Interviewer: The target is the RT0821/Lpp0805 family surface protein from Aurantimonas sp. CSK15Z-1.

Target sequence: MARLFRFLLLATATLAVAGCQTSGSLTASGASAEGAAGLGDGLIGRVAGVRVPTNARGQALLAEYQALQFGTAGQVVAWSAGGLRGTVTPTQLYRVGSQECRGYVQSVVAGGTESKVMGTACRTEGGQWTLVA

Starting nanobody, numbered sequentially: QVQLVETGGGLVQAGGSLRLSCVASGGTDSIESTGWFRQAPGKERDFVAGITLSGGGTYYQDSVKGRFTISRDNAKNTVYLQMNSLKPEDTAVYYCKARSFSSENEYREDGVWGRGTLVTVSS

Here is the predicted structure of the unmutated complex.
């Protein structure tokens, strides 16, 4: 009983470690990737026809979170990693029931070709941003 | 109504340090995140660093990562930006922005801005 519960707790902790603690010397205050966890694969995961390396996915996800949480509507958030360049642009915040929402656009340039994906993320008070469309 | 005041700006030589403060007053219990932004002459206001209330997550623009540190003192309703290894390109007016979760059905802007504090980094 107790050993199985400890293994289940460790399994959930490994998700946090794998997603949130890739930068090596993280301290207790190094939870930067935690805010992006609710986005899952993000809009970057929906970009077709482009190979997006793991380090570029991470930077794109952080840019999506930065745009959603801290961005002003229309303000471009740029990122570059893994030989790719991208931007994330949020729209105005609006309310749906108990959630606040905003649309946003992830754009990726690879080999001179631009690929764009649009989506909407929402969150409740104190909650994480989740991609809903 | 939340009000923000930035302090700590000034003139400093390249390689030097400054600590900016963003003091919040008014309905501060509703603040969920605070960000620092900067605007150099003739440029748009750019994100610098941000901090969330719950979880203590910190976020940095790549150009300041490793040089700037954002932190929060909840007892003083103050968010700090420690700026080390300053460069002439860090010269700007620095603004803080506080964001609260919207509780109204009516669409609103997504934050409250301070008036800004000037940082000048000389070579």
């Amino acid at each position: 009983m107790a050993r199985l519960f400890r293994f289940l707790l460790l399994a959930t902790a490994t998700l946090a470690v794998a997603g949130c603690q890739t930068s090596g010397s993280l301290t207790a205050s190094g939870a930067s990737a935690e805010g992006a966890a609710g986005l899952g694969d993000g809009l970057i995961g929906r970009v077709a026809g482009v190979r997006v390396p793991t380090n570029a996915r991470g930077q794109a996800l952080l840019a999506e979170y930065q745009a959603l949480q801290f961005g002003t509507a229309g303000q471009v958030v740029a990122w570059s990693a893994g030989g790719l360049r991208g931007t994330v642009t949020p729209t105005q915040l609006y309310r749906v029931g108990s959630q606040e929402c905003r649309g946003y656009v992830q754009s990726v340039v690879a080999g001179g070709t631009e690929s764009k994906v649009m989506g909407t993320a929402c969150r409740t008070e104190g909650g994480q941003w989740t991609l809903v469309a | 109504q939340v009000q923000l005041v930035e302090t700590g700006g000034g003139l400093v030589q390249a390689g030097g340090s400054l600590r900016l403060s963003c003091v919040a007053s008014g309905g501060t219990d509703s603040i969920e995140s605070t960000g620092w932004f900067r605007q150099a002459p003739g440029k748009e206001r750019d994100f610098v660093a941000g901090i969330t209330l719950s979880g203590g997550g910190t976020y940095y623009q790549d150009s300041v990562k490793g040089r700037f540190t954002i932190s929060r003192d909840n007892a003083k309703n103050t968010v700090y930006l420690q700026m080390n290894s300053l460069k002439p390109e860090d010269t700007a007016v620095y603004y803080c922005k506080a964001r609260s979760f919207s509780s109204e059905n009516e669409y609103r802007e997504d934050g409250v801005w301070g008036r800004g504090t000037l940082v000048t980094v000389s070579s």

Designer: Every structure and change in binding discussed here is computed, and none is measured.

Interviewer: What do the substitutions E32N and G57E do to the nanobody?

Designer: They are predicted to impair binding severely, so the starting design remains the parent. In CDR1, E32 forms a salt bridge with target R123, while G57 in CDR2 only grazes target A31. The mutant cannot be placed reliably on the target. Losing the charge at 32 is a plausible cause, though G57E may contribute.

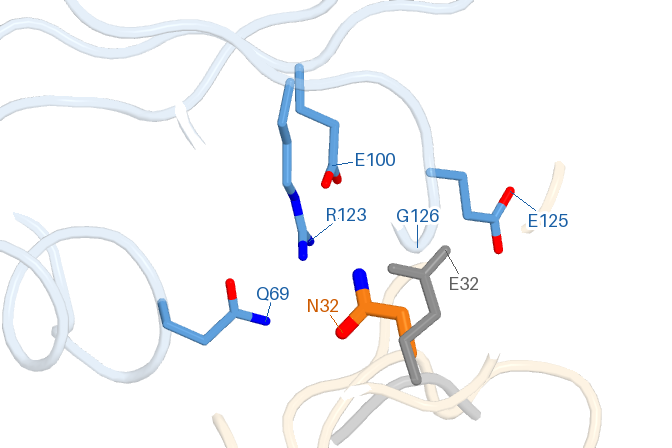
E32N near target Q69, E100 and R123, with the old side chain gray, the new one orange and target residues blue. The close-ups each come from a single predicted structure, whose polar contacts are dashed; the text follows the consensus of the predictions, so the two can differ.

Interviewer: How about F101W with N105G, both in CDR3?

Designer: Predicted binding is essentially unchanged, and the parent stays. Tryptophan covers nearly the same patch as phenylalanine, including target R95, E100 and R123 through E125. Long charged side chains have hydrocarbon stems on which either ring can rest. Position 105 goes from no lasting contact to brushing target R95.

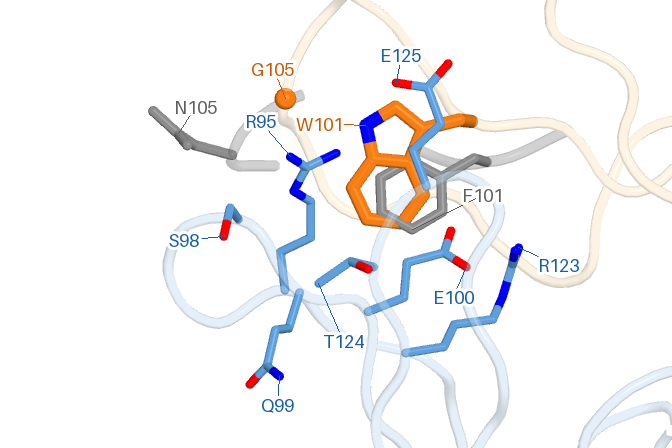
F101W and N105G, with target R95, E100, R123 and E125.

Interviewer: And E32D, T52V and E109S?

Designer: This mutant is predicted to bind more tightly and becomes the parent. The shorter aspartate keeps the salt bridge to target R123, still near the like charge of target E100. Valine rests against target Q69 as threonine does, and S109 gains a faint contact with target L93. Such similar contacts do not explain the gain.

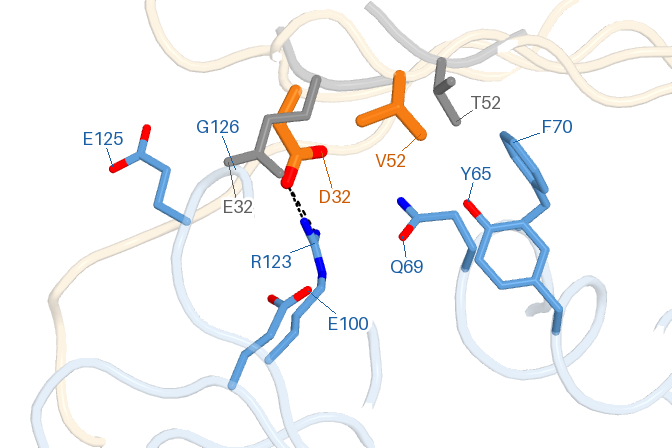
E32D and T52V, with target Q69, F70, E100 and R123.

Interviewer: What happens with D32E, S33Y and S109E?

Designer: They are expected to hurt badly, leaving no convincing bound arrangement. In the parent, the small S33 hydrogen-bonds to target Q69. The other two substitutions restore starting residues, so suspicion falls on the tyrosine, which may be too bulky for this spot.

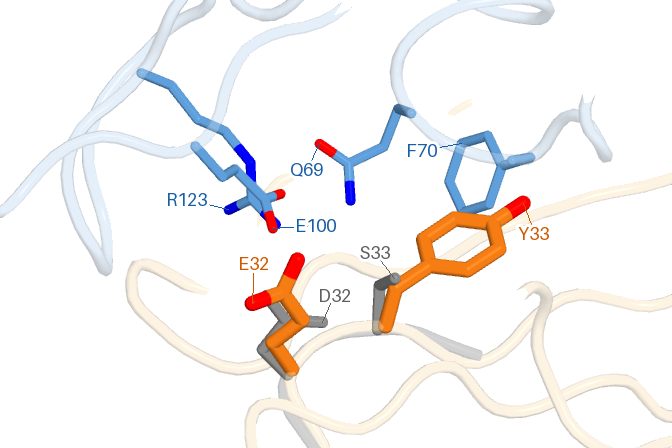
D32E and S33Y overlaid on the parent's pose, near target Q69, F70 and R123.

Interviewer: What about G57F and F101H?

Designer: The pair is predicted to weaken binding. F57 leans on target E34, which glycine only skims. H101 makes a backbone hydrogen bond to target R95, but the binder's S102 loses its own, and the packing of F101 against target R123 and T124 disappears. The smaller, more polar ring may cover this patch less well, although its effect is not isolated.

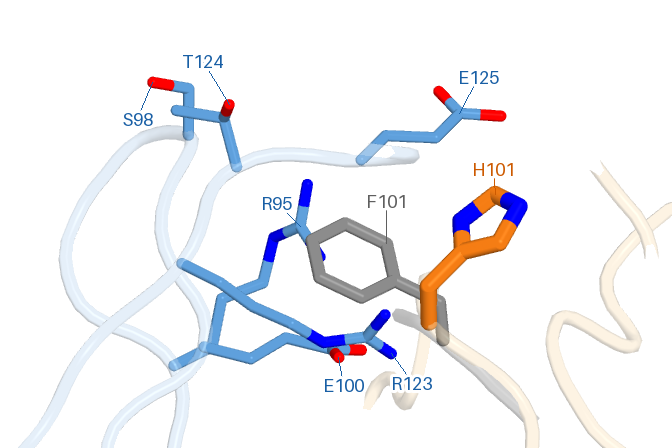
F101H among target R95, E100, R123, T124 and E125.

Interviewer: How does the mutant with F101R, E104S and R108P fare?

Designer: It is predicted to bind far more weakly, with no dependable placement. In the parent, E104 just reaches target R95 and R108 lies against target L93. F101R replaces a well-packed ring with a positive charge near target R95 and R123, so repulsion is one possible explanation.

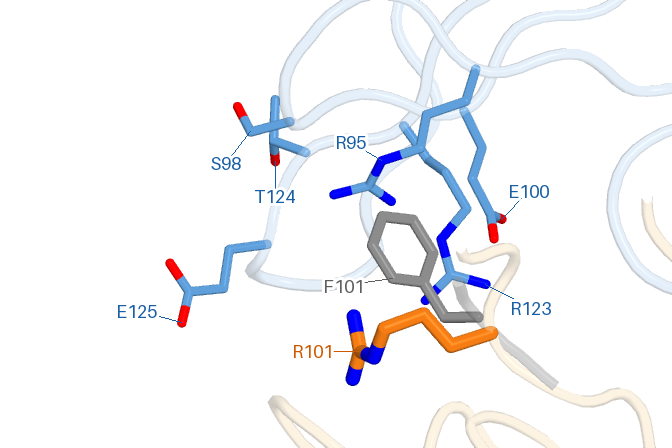
F101R with target R95, E100 and R123.

Interviewer: Take D32Q, I51F and R99N.

Designer: A large loss of binding is predicted, and the model settles on no clear complex. R99 in CDR3 normally pairs with target E100 and hydrogen-bonds to the backbone of target Q69, while D32 pairs with target R123. Neutral amides remove both salt bridges, a likely cost. I51F also adds bulk where isoleucine grazes target F70.

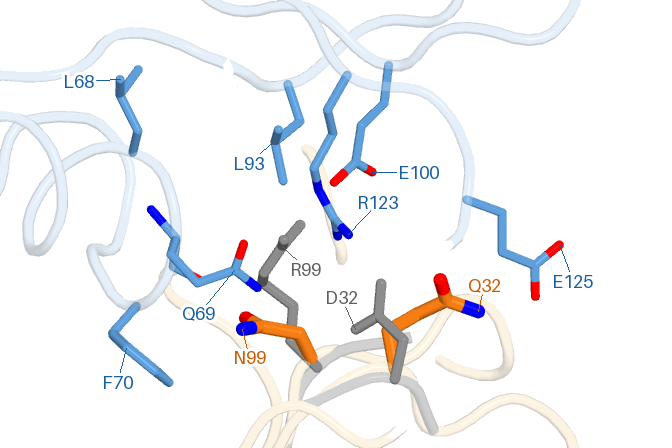
R99N and D32Q overlaid on the parent's pose, with target Q69, E100 and R123.

Interviewer: What do Y59V, K97A and R99Q do?

Designer: They are expected to hurt greatly, and the mutant's position is uncertain. The parent's Y59 lies against target S32, G35, Y65 and F70. Its K97 hydrogen-bonds to target T72 and the backbone of target F70 and G71. Valine and alanine probably cannot reach these partners, and glutamine lacks R99's charge. Any of these losses could matter.

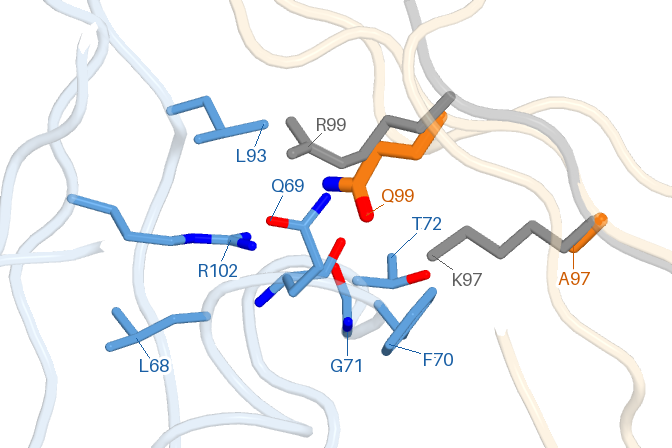
R99Q and K97A overlaid on the parent's pose, with target Q69, F70, G71 and T72.

Interviewer: And Y107W with D110Y?

Designer: Predicted binding falls sharply, with no trustworthy complex. In the parent's CDR3, Y107 contacts target Q92 and Y94, while D110 sits against target T72 and A73 and forms a salt bridge with target R102. The larger rings may crowd the loop, and tyrosine cannot replace that charge pair.

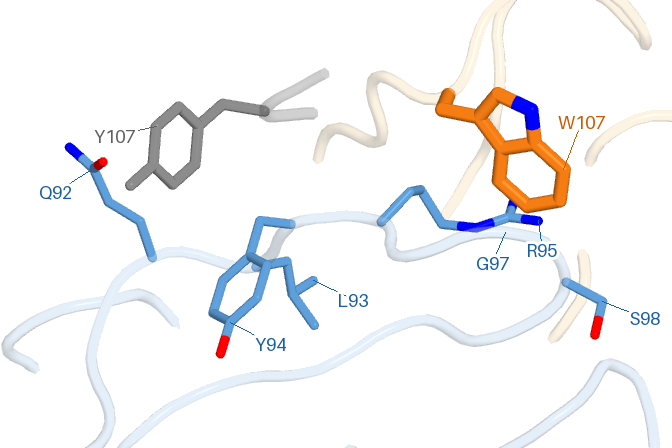
Y107W overlaid on the parent's pose, near target Q92, L93 and Y94.

Interviewer: What about F101W, Y107G and R108P?

Designer: Together they are predicted to improve binding, and all three carry forward. W101 keeps the phenylalanine's partners. G107 gives up target Q92 and Y94, but P108 contacts target L93, Y94, R95 and E100, where arginine reaches only L93. The binder's R99 and S102 gain hydrogen bonds to the target's L68 backbone and R95, respectively, though R99 loses its salt bridge. A flexible glycine beside a rigid proline may let the loop settle against this strand.

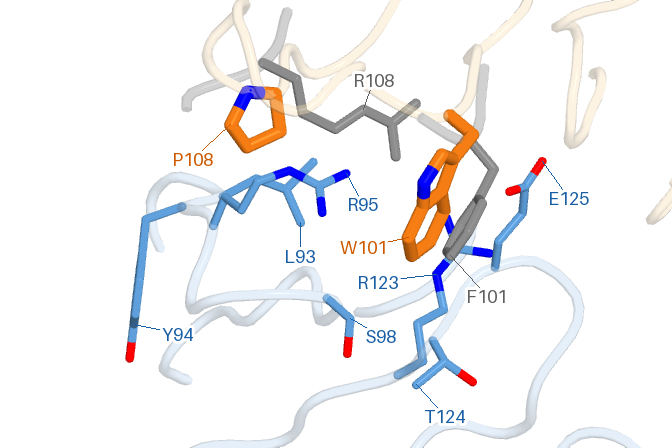
F101W and R108P near target L93, Y94, R95 and R123, with the old binder overlaid on the new pose.

Interviewer: How do I51G and N105G compare with that parent?

Designer: They are expected to help, making this mutant the new parent. Neither builds a substantial contact: position 51 still grazes target F70, and now target Y65 too, while 105 stays clear. Instead, the binder shifts. Its V52 moves from target Q69 to G126, its Y59 trades target S32 for A36, and its framework F47 gains target L62, while R45 loses a hydrogen bond to target Q75. The glycines may permit this reseating, but neither can take sole credit.

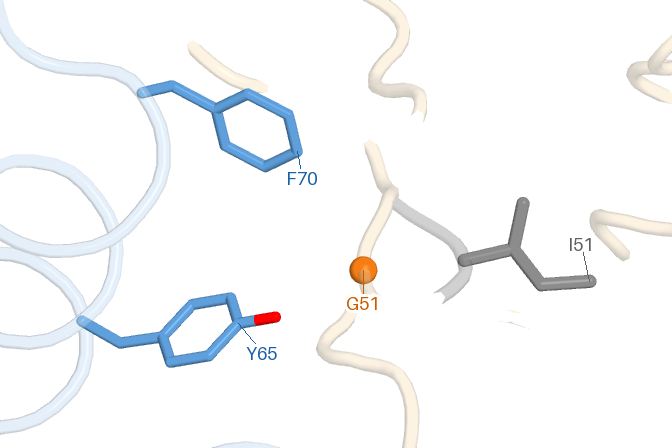
I51G near target Y65 and F70, with the old binder overlaid on the new pose.

Interviewer: What follows from W101R and S102R?

Designer: Much weaker binding is predicted, without a reliable fit. W101 spreads over target Q99, E100 and R123 through E125, and S102 hydrogen-bonds to target R95 and E100. As with the earlier arginine at 101, losing the ring and adding positive charge near the target's arginines may be responsible.

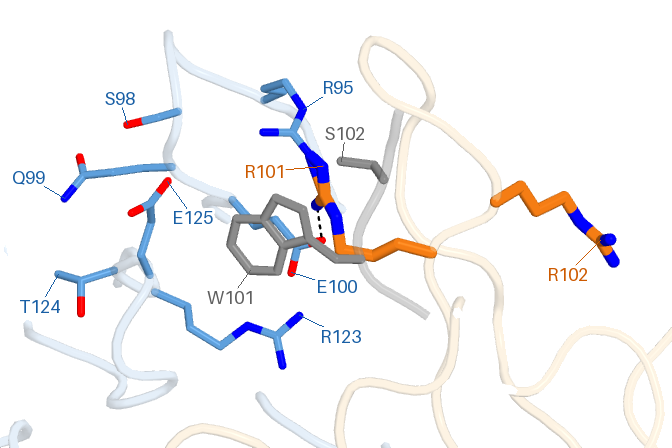
W101R and S102R, with target R95, Q99, E100 and R123.

Interviewer: And V52R, G57R and P108H?

Designer: These are predicted to impair binding heavily, and no clear placement emerges. The parent's V52 sits against target G126, G57 skims target Y65, and P108 fits against target L93, Y94 and E100. All three replacements are larger, so crowding is plausible, but its source is unresolved.

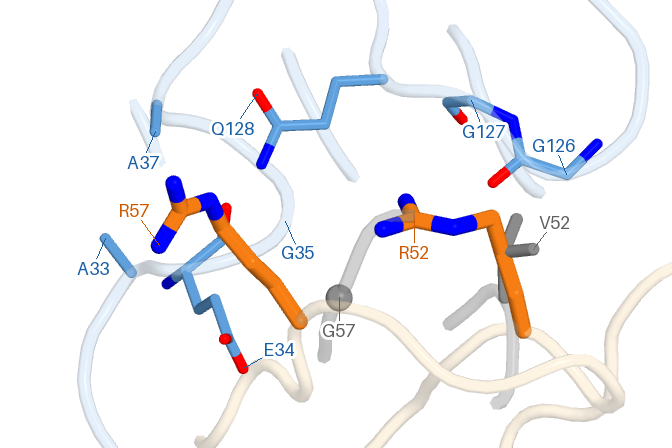
V52R and G57R overlaid on the parent's pose, near target E34, G126 and Q128.

Interviewer: What about G57Y, E104D and P108V?

Designer: The mutant is predicted to bind more weakly. Y57 picks up target Q128, but the shorter D104 loses target R95, and V108 keeps none of proline's contacts. The binder's S33 also comes away from target F70. The CDR3 losses seem to outweigh the added CDR2 contact.

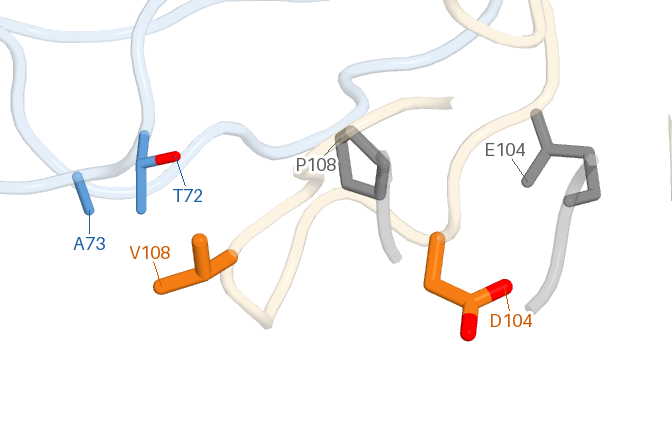
P108V and E104D with target T72 and A73, the old binder overlaid on the new pose.

Interviewer: How do D32W, S33G and G35S in CDR1 fare?

Designer: They are expected to hurt severely, leaving the complex ill defined. Tryptophan cannot reproduce D32's salt bridge to target R123, and glycine removes the serine side chain beside target Q69 and F70. Those seem likelier causes than the change at binder G35, which has only a glancing contact with target F70.

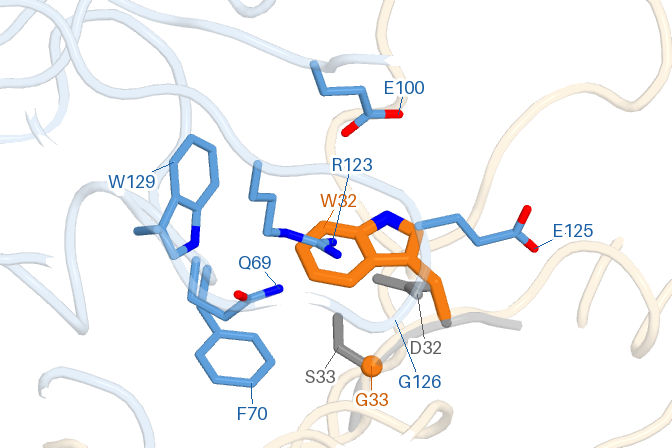
D32W and S33G overlaid on the parent's pose, with target Q69, F70, R123 and G126.

Interviewer: Consider S33N with Y59D.

Designer: Predicted binding is far weaker, despite new hydrogen bonds. N33 keeps the bond to target Q69 and adds one to target R123, but the binder's D32 loses its salt bridge there. D59 bonds to the backbone of target G35 and A36, yet removes the ring beside target Y65 and brings a negative charge near target E34. The binder's Q61 also loses its bond to target Q59. The new bonds apparently cannot offset the poorer charge pairing.

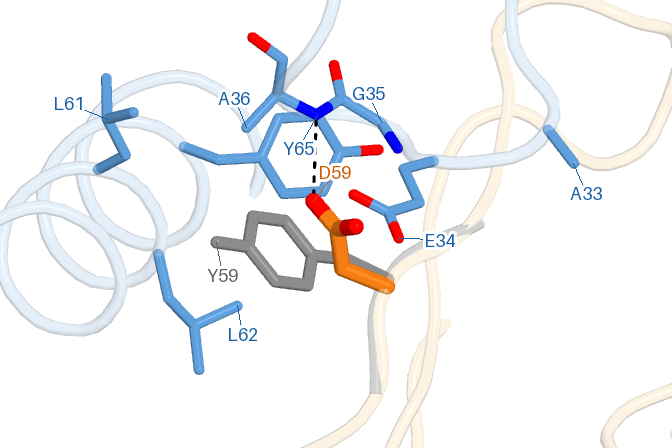
Y59D among target E34, G35, A36, L62 and Y65.

Interviewer: What do T34D, G51N and S54A do?

Designer: They make no appreciable difference to predicted binding, so the parent stays. Positions 34 and 51 still only brush target F70, and 54 loses a faint contact with target G126. The binder shifts, with V52 exchanging target G126 for Q69 and F70, and the gains and losses may cancel.

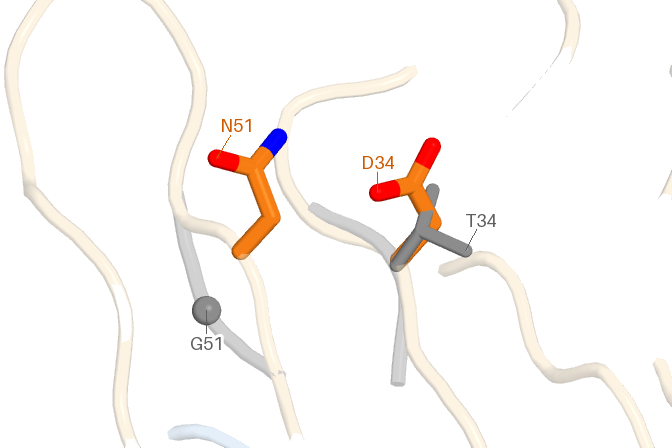
G51N and T34D, with the old binder overlaid on the new pose.

Interviewer: And W101S with S109M?

Designer: A steep drop in binding is predicted, with no credible docked arrangement. Serine is too small to cover tryptophan's patch between target Q99 and E125. That is the likelier cause, since S109 hardly meets target L93, though methionine could also interfere.

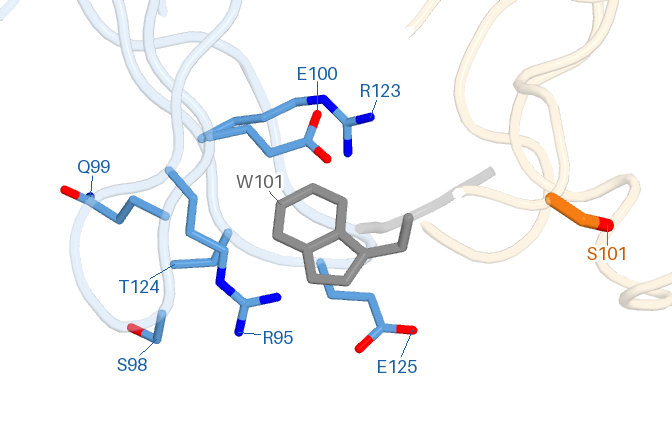
W101S overlaid on the parent's pose, with target Q99, E100, R123 and E125.

Interviewer: Which design comes out best overall?

Designer: The one carrying E32D, I51G, T52V, F101W, N105G, Y107G, R108P and E109S. It is predicted to bind far more tightly than the start, with a confidently modelled interface.

Its sequence: QVQLVETGGGLVQAGGSLRLSCVASGGTDSIDSTGWFRQAPGKERDFVAGGVLSGGGTYYQDSVKGRFTISRDNAKNTVYLQMNSLKPEDTAVYYCKARSWSSEGEGPSDGVWGRGTLVTVSS

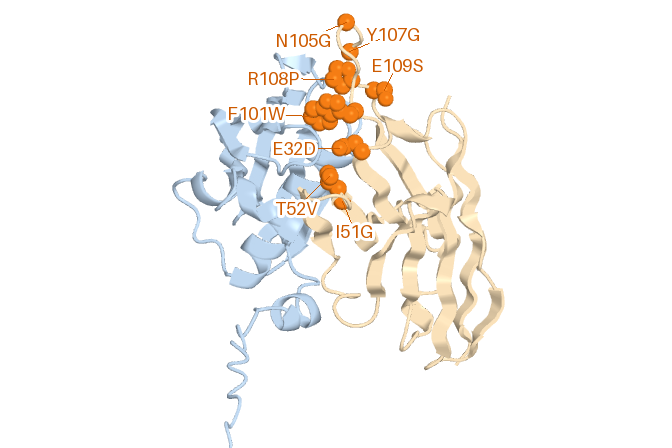
The final complex, with the target pale blue, the binder pale orange and side chains that differ from the start as orange spheres.

Interviewer: What does this target want from a binder?

Designer: The predictions favor a large aromatic ring at 101, over target E100 and R123 through E125, with complementary charges nearby: an acid at 32 for target R123, and arginine at 99, which again pairs with target E100 in the final model. Around target Q69 and F70, they favor a small serine at 33, lysine at 97 for backbone hydrogen bonding, and the framework rings F37 and F47. Tyrosine at 59 suits target Y65, while proline at 108, alongside glycine at 107, suits the strand at target L93 and Y94.

They disfavor small or positive residues at 101, loss of the charges at 32 and 99, an acid at 59, and added bulk at 33 or 57. Because every mutant combines substitutions, each of these preferences is an inference, best supported at 32 and 101.